The target is an acetolactate synthase small subunit C-terminal domain-containing protein from a marine metagenome.

Target sequence: MKKLVPVHKVADFKRDDKNVIFKEMALFKVVGNNSKKEKALKACKKYNAVILDKTNRSYVIQITALRREIDIMAKNLKKFGLVSVSRTGAVAMTRGSEVFK

Starting antibody Fv, numbered sequentially along each chain: VH: EVQLVESGGGVVQPGGSLRLSCVASGFTFSRYQMNWVRQAPGKGLEWVAFVFHDGSLKYYAESVRGRFTISRDDSKNTVFLQMDSLRPEDTAIYYCAKEGDPFSEDDSPNYFPHWGQGTLVTVSS VL: QSALTQPASVSGSPGQSITISCTGTSSDILGDNPVSWYRQHPGEAPKAIIFDDSKRPSGISNRFSGSKFGNTASLTISGLQAEDEADYYCAAFANVELWLFGGGTKVTVL

Backbone model:
């Protein structure tokens, strides 16, 4: 088993730093009739949402987006039967070819 | 019978703090989103704060953001509103409101079917 | 700020129909956002009378009907009765403010 290479330093990032890419994955469960479920899916469409599970009364929808976008989507989905949110928190990477400094 | 009973209102000076409680009964508390809605004397209704049924999401009106904190304790069937840095414009009757059932075909989380009687908060010097 | 506009007052005679409007101050506020309506008699907590644009909670008379077209929701009260004299509020769960209430409409029965 090979050891992970040590990282000299993890850079501290501000949430609105334009030089840093932030992404977060979330799972949303929505419950409702077909009309509510399809409206939920339509609301997620611009984030290339993936349906991970569906039943006659529910969808589980995966989205990967900015943290702010995940927050907005959770608000939007409340009206379409949002019942659960599971989210990873943001991961970050600096733009360009520089290694973390 | 669904009941929501608010308490903790009173008179406080500007900059003071109060903690409101709303004790719920007659339904499975942990199933429902809960809200605080206020009404200043002679004025309309204003939404204040929201907490998701599992406590994972909390939202606030811009007018109270950073000063008020909503929370819930499902073991006590209670929702709270901690109000800090109170201002005269926070003077109102504060209502606890239960949303409709988010899991039922015949109901919806998009309205308030049940309200408490309200508790009066007066902020004056 | 308040994003739902209602007339300050509406009046009608017993037995008549009246309509209360609720319009978003910005376009699209009421588009896909479900609207609910509340009646408040003096000294009482609000009571829900319409949800999801047009549905009635259990126990609410079919004299109350709701509709929505574009950015305007409407509450119609038919067969107006003395007990309908109250303040009426529209509300919607909107993206910016989450829950928005209209400014309220006082209904007077002549």
């Amino acid at each position: 088993m090979k050891k992970l290479v040590p990282v000299h330093k993890v850079a501290d990032f501000k949430r609105d730093d334009k030089n840093v890419i932030f992404k977060e994955m979330a799972l949303f469960k929505v419950v409702g009739n077909n009309s509510k479920k399809e409206k939920a899916l339509k609301a997620c469409k611009k984030y290339n949402a993936v349906i991970l599970d569906k039943t006659n009364r529910s969808y589980v929808i995966q989205i990967t987006a900015l943290r702010r976008e995940i927050d907005i989507m959770a608000k939007n989905l409340k009206k379409f039967g949002l019942v659960s949110v599971s989210r990873t928190g943001a991961v970050a990477m600096t733009r360009g070819s520089e290694v973390f400094k | 019978e669904v009941q929501l009973v608010e308490s903790g209102g009173g008179v406080v000076q500007p900059g003071g703090s109060l903690r409101l409680s709303c004790v719920a009964s007659g339904f499975t508390f942990s199933r429902y989103q809960m809200n605080w809605v206020r009404q200043a004397p002679g004025k309309g209704l204003e939404w204040v704060a929201f907490v998701f049924h599992d406590g994972s999401l909390k939202y606030y009106a811009e007018s109270v953001r950073g000063r008020f904190t909503i929370s819930r304790d499902d073991s006590k069937n209670t929702v709270f509103l901690q109000m800090d840095s109170l201002r005269p414009e926070d003077t109102a009757i504060y209502y606890c409101a239960k949303e409709g059932d988010p899991f039922s075909e015949d109901d919806s989380p998009n309205y308030f079917p049940h309200w408490g009687q309200g508790t009066l908060v007066t902020v004056s010097s | 700020q308040s994003a739902l506009t209602q007339p300050a007052s509406v009046s009608g005679s017993p037995g008549q129909s009246i309509t209360i409007s609720c319009t978003g101050t910005s376009s699209d506020i009421l588009g896909d956002n479900p609207v609910s309506w509340y009646r408040q008699h003096p000294g009482e907590a609000p009571k829900a009378i319409i949800f999801d644009d047009s549905k009635r909670p259990s126990g609410i008379s079919n004299r109350f009907s709701g509709s929505k077209f574009g950015n305007t929701a409407s509450l119609t009260i038919s067969g107006l009765q003395a007990e309908d004299e109250a303040d009426y509020y529209c509300a919607a769960f909107a993206n910016v403010e989450l829950w928005l209430f209209g400014g309220g409409t006082k209904v007077t029965v002549l």

All structures and binding effects here are inferred by computation, not observed in experiments.

Round 1 replaces VL Pro34 with Asp and VL Asn95 with Thr. Pro34 rests against target Lys79, while Asn95 grazes target Lys75, Asn76 and Lys79. The predicted effect on binding is favorable, and this variant becomes the running best. Asp34 just reaches target Lys36, and Thr95 brushes Lys75. An acid plausibly suits this lysine-rich patch, though such light contacts explain little.

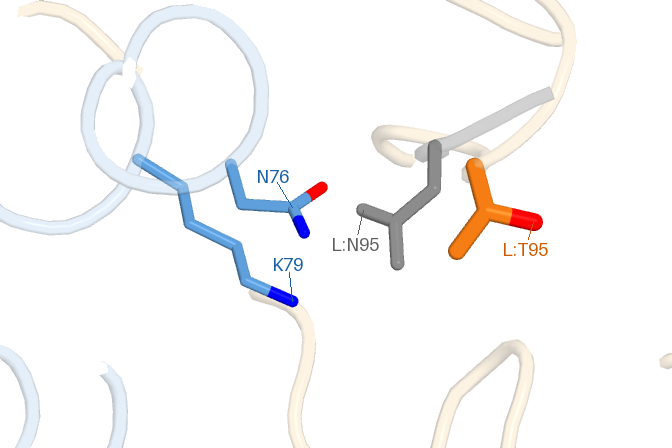
VL Asn95 to Thr near target Asn76 and Lys79, with the old side chain gray, the new one orange and target residues blue. Only one of the repeated predictions is pictured each time, with dashes for its possible hydrogen bonds; the discussion ignores those that don't recur across predictions.

Round 2 tries VH Ser104 to Asn and VL Asp34 to Asn. The old residues lightly touch target Arg57 and Lys36, respectively. The variant is predicted to bind far more loosely than the running best and is dropped. It has no reliable pose, so losing the charge near Lys36 is only a possible cause.

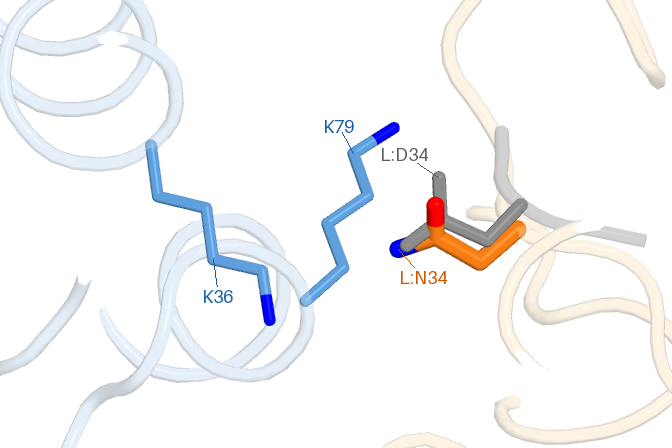
VL Asp34 to Asn, with target Lys36 and Lys79.

Round 3 combines VH Phe103 to Ile with VL Phe93 to Tyr. Phe103 lies against target Val31 and Val83, and its backbone hydrogen-bonds to target Arg57; Phe93 contacts target Lys79. With these replacements, the binder is expected to hold the target more firmly, and both are kept. Ile103 retains only the backbone bond. Tyr93 packs against target Lys78 and Lys79 and hydrogen-bonds to the backbone of target Lys75. Its added hydroxyl may outweigh the lost packing, although neither replacement is tested alone.

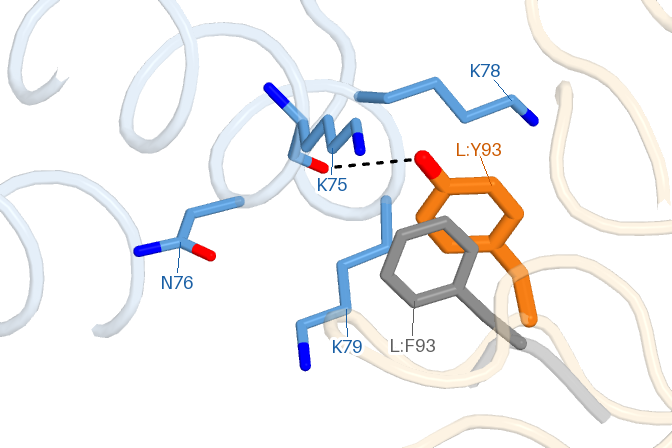
VL Phe93 to Tyr among target Lys75, Asn76, Lys78 and Lys79.

Round 4 tests VH Ser108 to Thr and VH Asn110 to Gly. Ser108 has no stable partner, whereas Asn110 lies against target Lys79 and hydrogen-bonds to its backbone. The computed effect on binding is strongly detrimental. Thr108 grazes target Lys36, Gly110 loses contact, and VH Pro109 loses its backbone bond to target Lys78. Glycine probably removes an anchor and loosens CDR-H3.

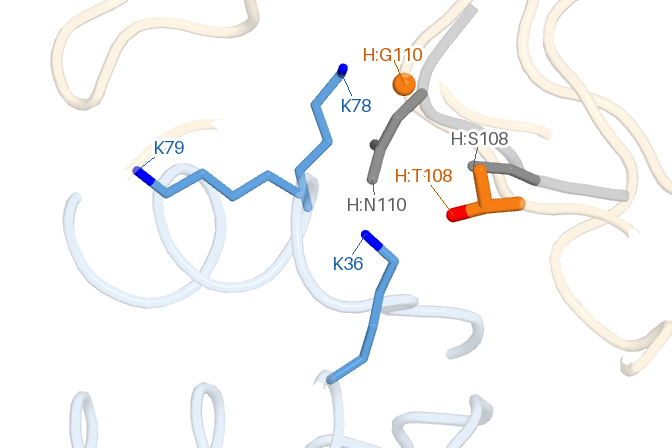
VH Asn110 to Gly and Ser108 to Thr, with target Lys36, Lys78 and Lys79.

Round 5 changes VH Tyr59 to Ile and VL Asp32 to Tyr. Tyr59 leans on target Lys75, and Asp32 skims target Lys39. Modelled binding is much looser than in the running best. Ile59 still meets Lys75, and the Tyr32 backbone bonds to Lys39. However, VL Tyr93 loses its hydrogen bond, and VL Thr95 loses the contacts it has by now with target Asn76 and Lys79, suggesting that CDR-L3 is unseated.

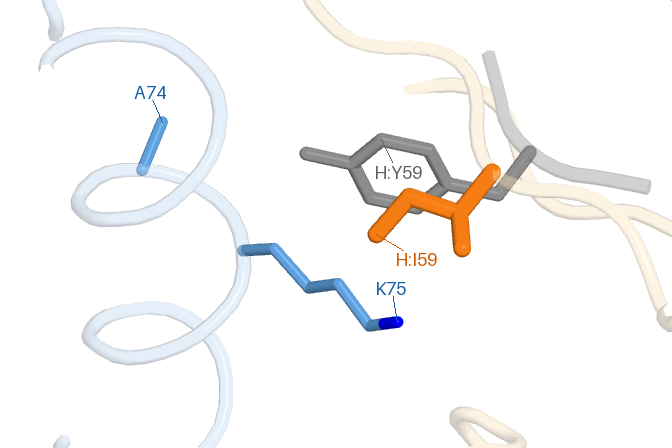
VH Tyr59 to Ile beside target Ala74 and Lys75.

Round 6 pairs VH Asn110 to Ser with VL Tyr93 to Asp. The old residues bond to the target backbone at Lys79 and Lys75, respectively, and Tyr93 also covers target Lys78 and Lys79. With this pair, the binder is predicted to hold less firmly. Ser110 keeps the backbone bond and adds a hydrogen bond to target Lys36, but Asp93 retains only the packing against Lys79. Charge apparently cannot substitute for a ring lying along the lysines' hydrocarbon stems.

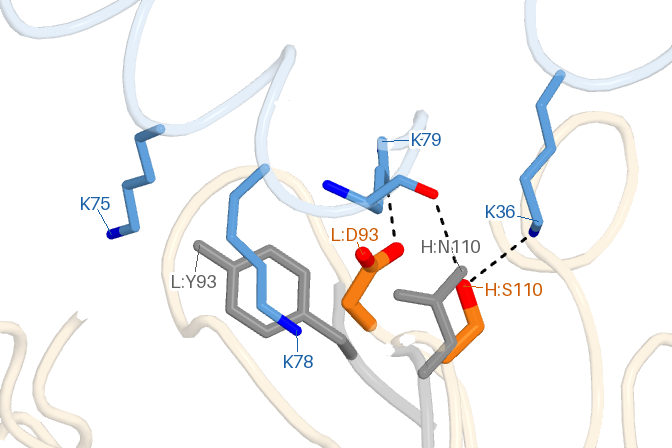
VL Tyr93 to Asp and VH Asn110 to Ser, with target Lys36, Lys75, Lys78 and Lys79.

Round 7 tries VH Leu57 to Thr and VH Ser104 to Asp. Leu57 sits against target Ala74, and Ser104 brushes target Arg57. The predicted effect on binding is detrimental. Thr57 loses contact, while Asp104 forms no salt bridge and still only brushes Arg57. Threonine may be too short and polar to cover the alanine.

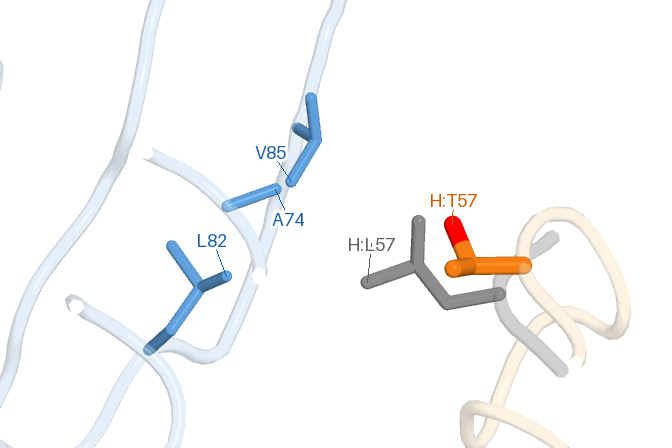
VH Leu57 to Thr near target Ala74, Leu82 and Val85.

Round 8 changes VH Leu57 to Asn and VL Asn33 to Arg. Leu57 contacts target Ala74, and Asn33 hydrogen-bonds to target Lys79. This binder is expected to be far looser than the running best. Its placement is uncertain, but lost hydrophobic contact and a positive charge near Lys79 could both contribute.

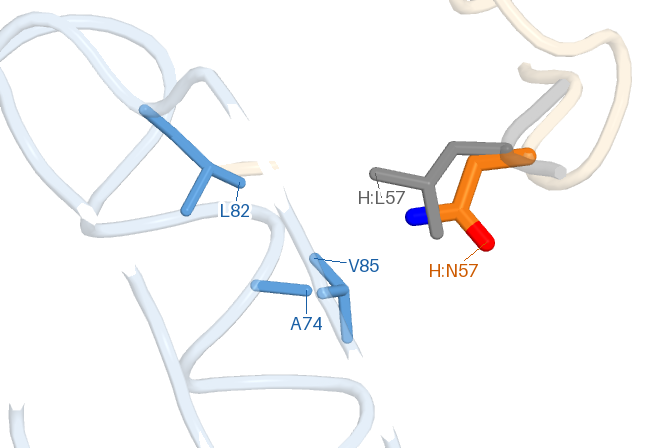
VH Leu57 to Asn, laid onto the earlier design's pose, with target Ala74, Leu82 and Val85.

Round 9 tests VH Ser108 to Leu and VL Asp34 to Gln. Ser108 makes no lasting contact, while Asp34 forms a salt bridge with target Lys36 in the running best. With these replacements, the modelled grip is much weaker. Leu108 grazes Lys36, and Gln34 has no steady partner. VH Glu105 also lets go of target Arg57, and VH Pro109 loses its bond to target Lys78. Removing the acid may help unsettle the wider interface.

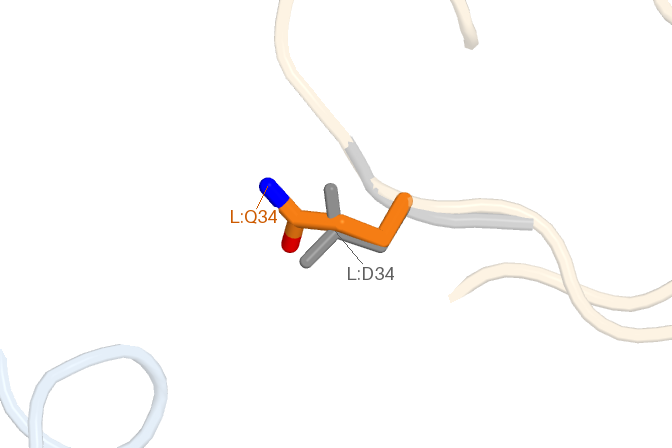
VL Asp34 to Gln, with the old binder laid onto the new pose and no target residue close enough to draw.

Round 10 combines VH Glu105 to Arg with VH Asn110 to Ser. Glu105 forms a salt bridge with target Arg57, and Asn110 bonds to the backbone of target Lys79. The computed effect on binding is unfavorable. Arg105 lies against Arg57, bringing positive charges together, and Ser110 merely skims target Lys36. Repulsion and the lost hydrogen bond are both plausible causes.

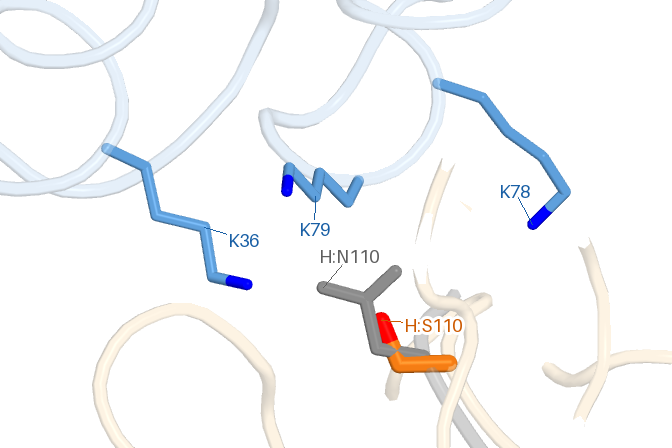
VH Asn110 to Ser near target Lys36, Lys78 and Lys79.

Round 11 tries VH Leu57 to Glu and VL Thr95 to Val. Leu57 covers target Ala74, while Thr95 touches target Asn76 and hydrogen-bonds to target Lys79. Predicted binding is far looser than in the running best. Glu57 loses contact, and Val95 keeps only Asn76. The likely costs are a charge at a hydrophobic contact and the missing threonine hydroxyl.

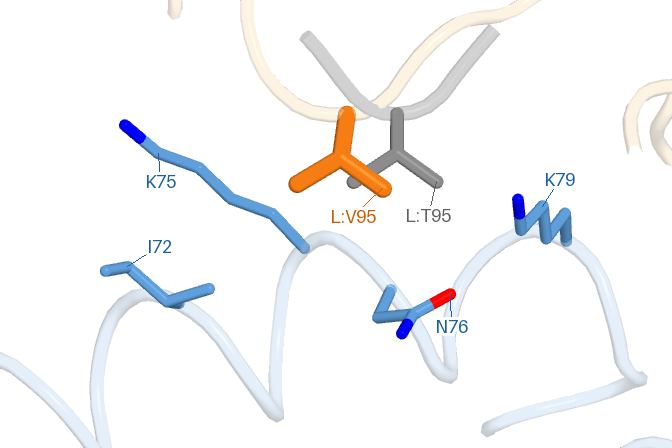
VL Thr95 to Val among target Ile72, Lys75, Asn76 and Lys79.

Round 12 changes VH Phe50 to Ile and VL Asp34 to Gln. Phe50 presses against target Lys78, and Asp34 pairs with target Lys36. With both replaced, the binder is expected to hold far less firmly. No dependable pose emerges, so the costs of losing the ring and the salt bridge remain conjecture.

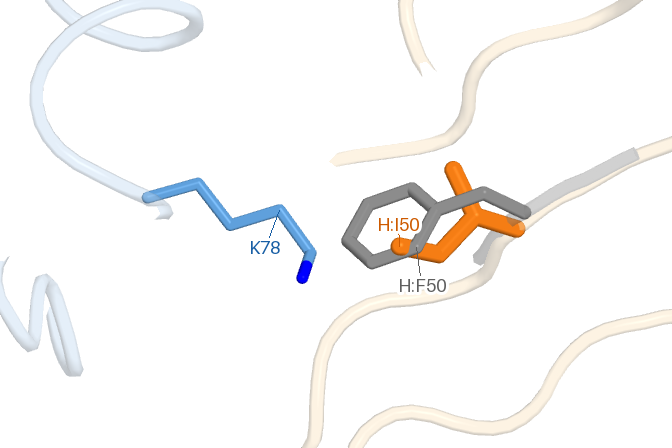
VH Phe50 to Ile beside target Lys78.

Round 13 tests VH Phe52 to Val and VL Tyr93 to Ser. Phe52 spans target Leu82 and Val83, and Tyr93 engages target Lys75, Lys78 and Lys79. The predicted effect on binding is severely detrimental. Val52 reaches only Val83, Ser93 scarcely meets Lys78, and VH Ile103 and Glu105 lose their bonds to target Arg57. Despite some new packing elsewhere, the smaller side chains probably leave the interface underfilled.

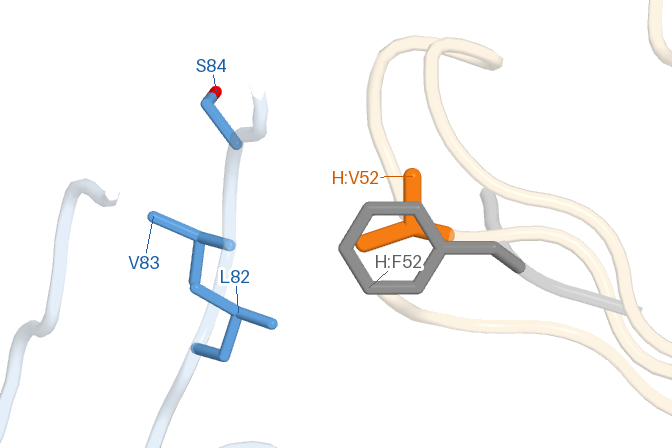
VH Phe52 to Val, with target Leu82, Val83 and Ser84.

Round 14 pairs VH Ile103 to Leu with VL Asp32 to Glu. Ile103 bonds through its backbone to target Arg57, and Asp32 grazes target Lys39. Modelled binding is about on par with the running best, which stays in place. Leu103 keeps the bond and adds packing against target Val31 and Val83, while Glu32 brushes target Lys79. The contacts do not explain why the extra packing brings no gain.

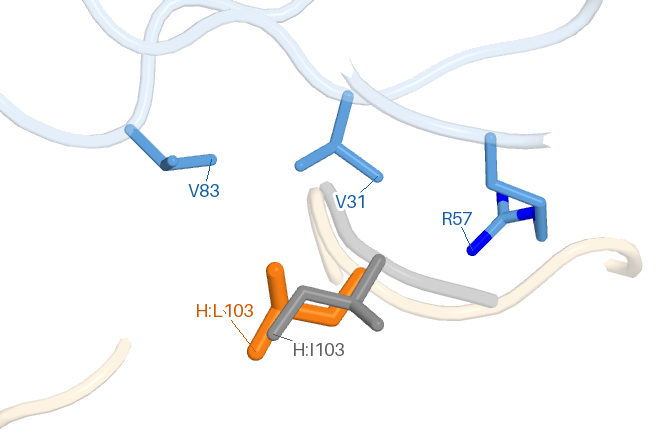
VH Ile103 to Leu near target Val31, Arg57 and Val83.

Round 15 tries VH Phe52 to Tyr and VH Asn110 to Gly. Phe52 rests on target Leu82 and Val83, and Asn110 holds the backbone of target Lys79. With these replacements, the predicted hold is much weaker. The complex cannot be placed reliably. Glycine may again remove an anchor, leaving the effect of the tyrosine hydroxyl unknown.

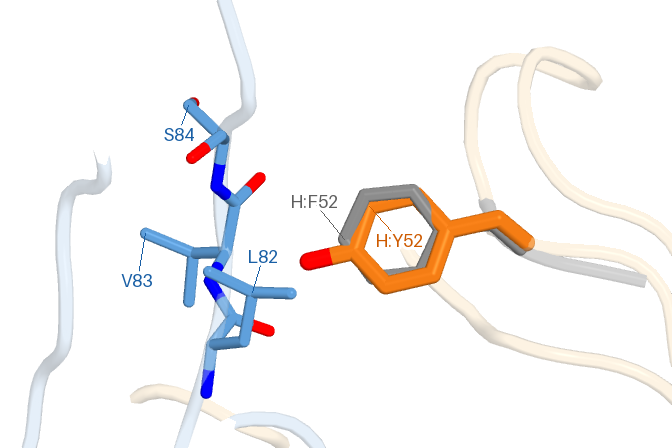
VH Phe52 to Tyr, laid onto the earlier design's pose, with target Leu82, Val83 and Ser84.

Round 16 changes VH Asp101 to Ser and VH Ile103 to Phe. Asp101 has no stable target contact, and Ile103 offers its backbone bond to target Arg57. The computed effect on binding is favorable, and both replacements are kept. Ser101 remains unengaged, while Phe103 covers target Val31 and Val83. VH Pro102 takes over the bond to Arg57 and gains packing against target Val31 and Gly81. Ser101 may let the loop settle around the restored ring, but their contributions are not separated.

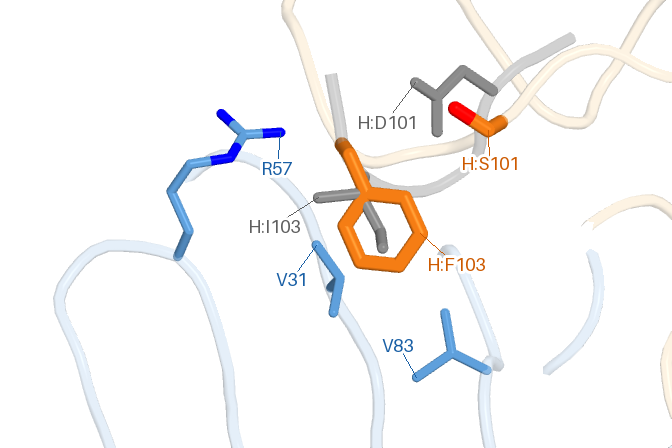
VH Ile103 to Phe and Asp101 to Ser, with target Val31, Arg57 and Val83.

The round 16 design is the best overall and is predicted to bind far better than the start. It carries VH Asp101 to Ser, VL Pro34 to Asp, VL Phe93 to Tyr and VL Asn95 to Thr.

Final sequence: VH: EVQLVESGGGVVQPGGSLRLSCVASGFTFSRYQMNWVRQAPGKGLEWVAFVFHDGSLKYYAESVRGRFTISRDDSKNTVFLQMDSLRPEDTAIYYCAKEGSPFSEDDSPNYFPHWGQGTLVTVSS VL: QSALTQPASVSGSPGQSITISCTGTSSDILGDNDVSWYRQHPGEAPKAIIFDDSKRPSGISNRFSGSKFGNTASLTISGLQAEDEADYYCAAYATVELWLFGGGTKVTVL

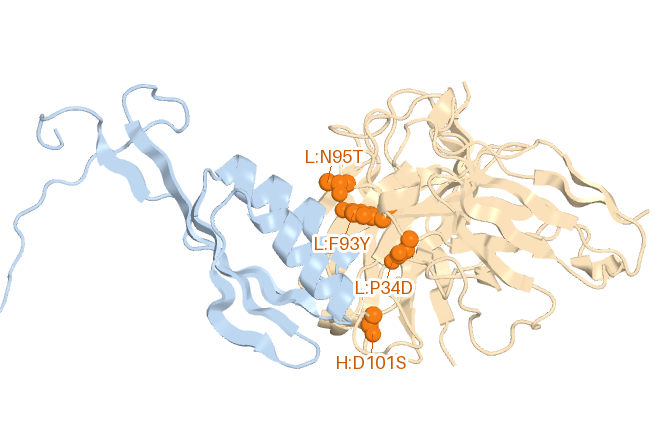
The final complex, with the target pale blue, the binder pale orange and side chains that differ from the start as orange spheres.

The predictions favor surrounding target Lys75, Lys78 and Lys79 with both packing and polar partners. VH Phe50, VH Tyr59, VL Tyr93 and VL Leu98 lie against these lysines, while VH Asn110 and VL Asn33, Tyr93 and Thr95 supply hydrogen bonds. Acids suit VH 99, VH 105 and VL 34, opposite target Lys78, Arg57 and Lys36, respectively. Large hydrophobic side chains suit the nonpolar patches: VH Leu57 on target Ala74, VH Phe52 on target Leu82 and Val83, and VH Phe103, alongside Pro102, on target Val31 and Val83.

Because replacements come in pairs, each positional preference is an inference. With that caution, the predictions disfavor shrinking the aromatics at VH 50, 52 and 59 or VL 93, making VH 57 polar, neutralizing VL 34, stripping hydrogen-bonding groups from VH 110 or VL 95, and placing arginine against the target's positive charges.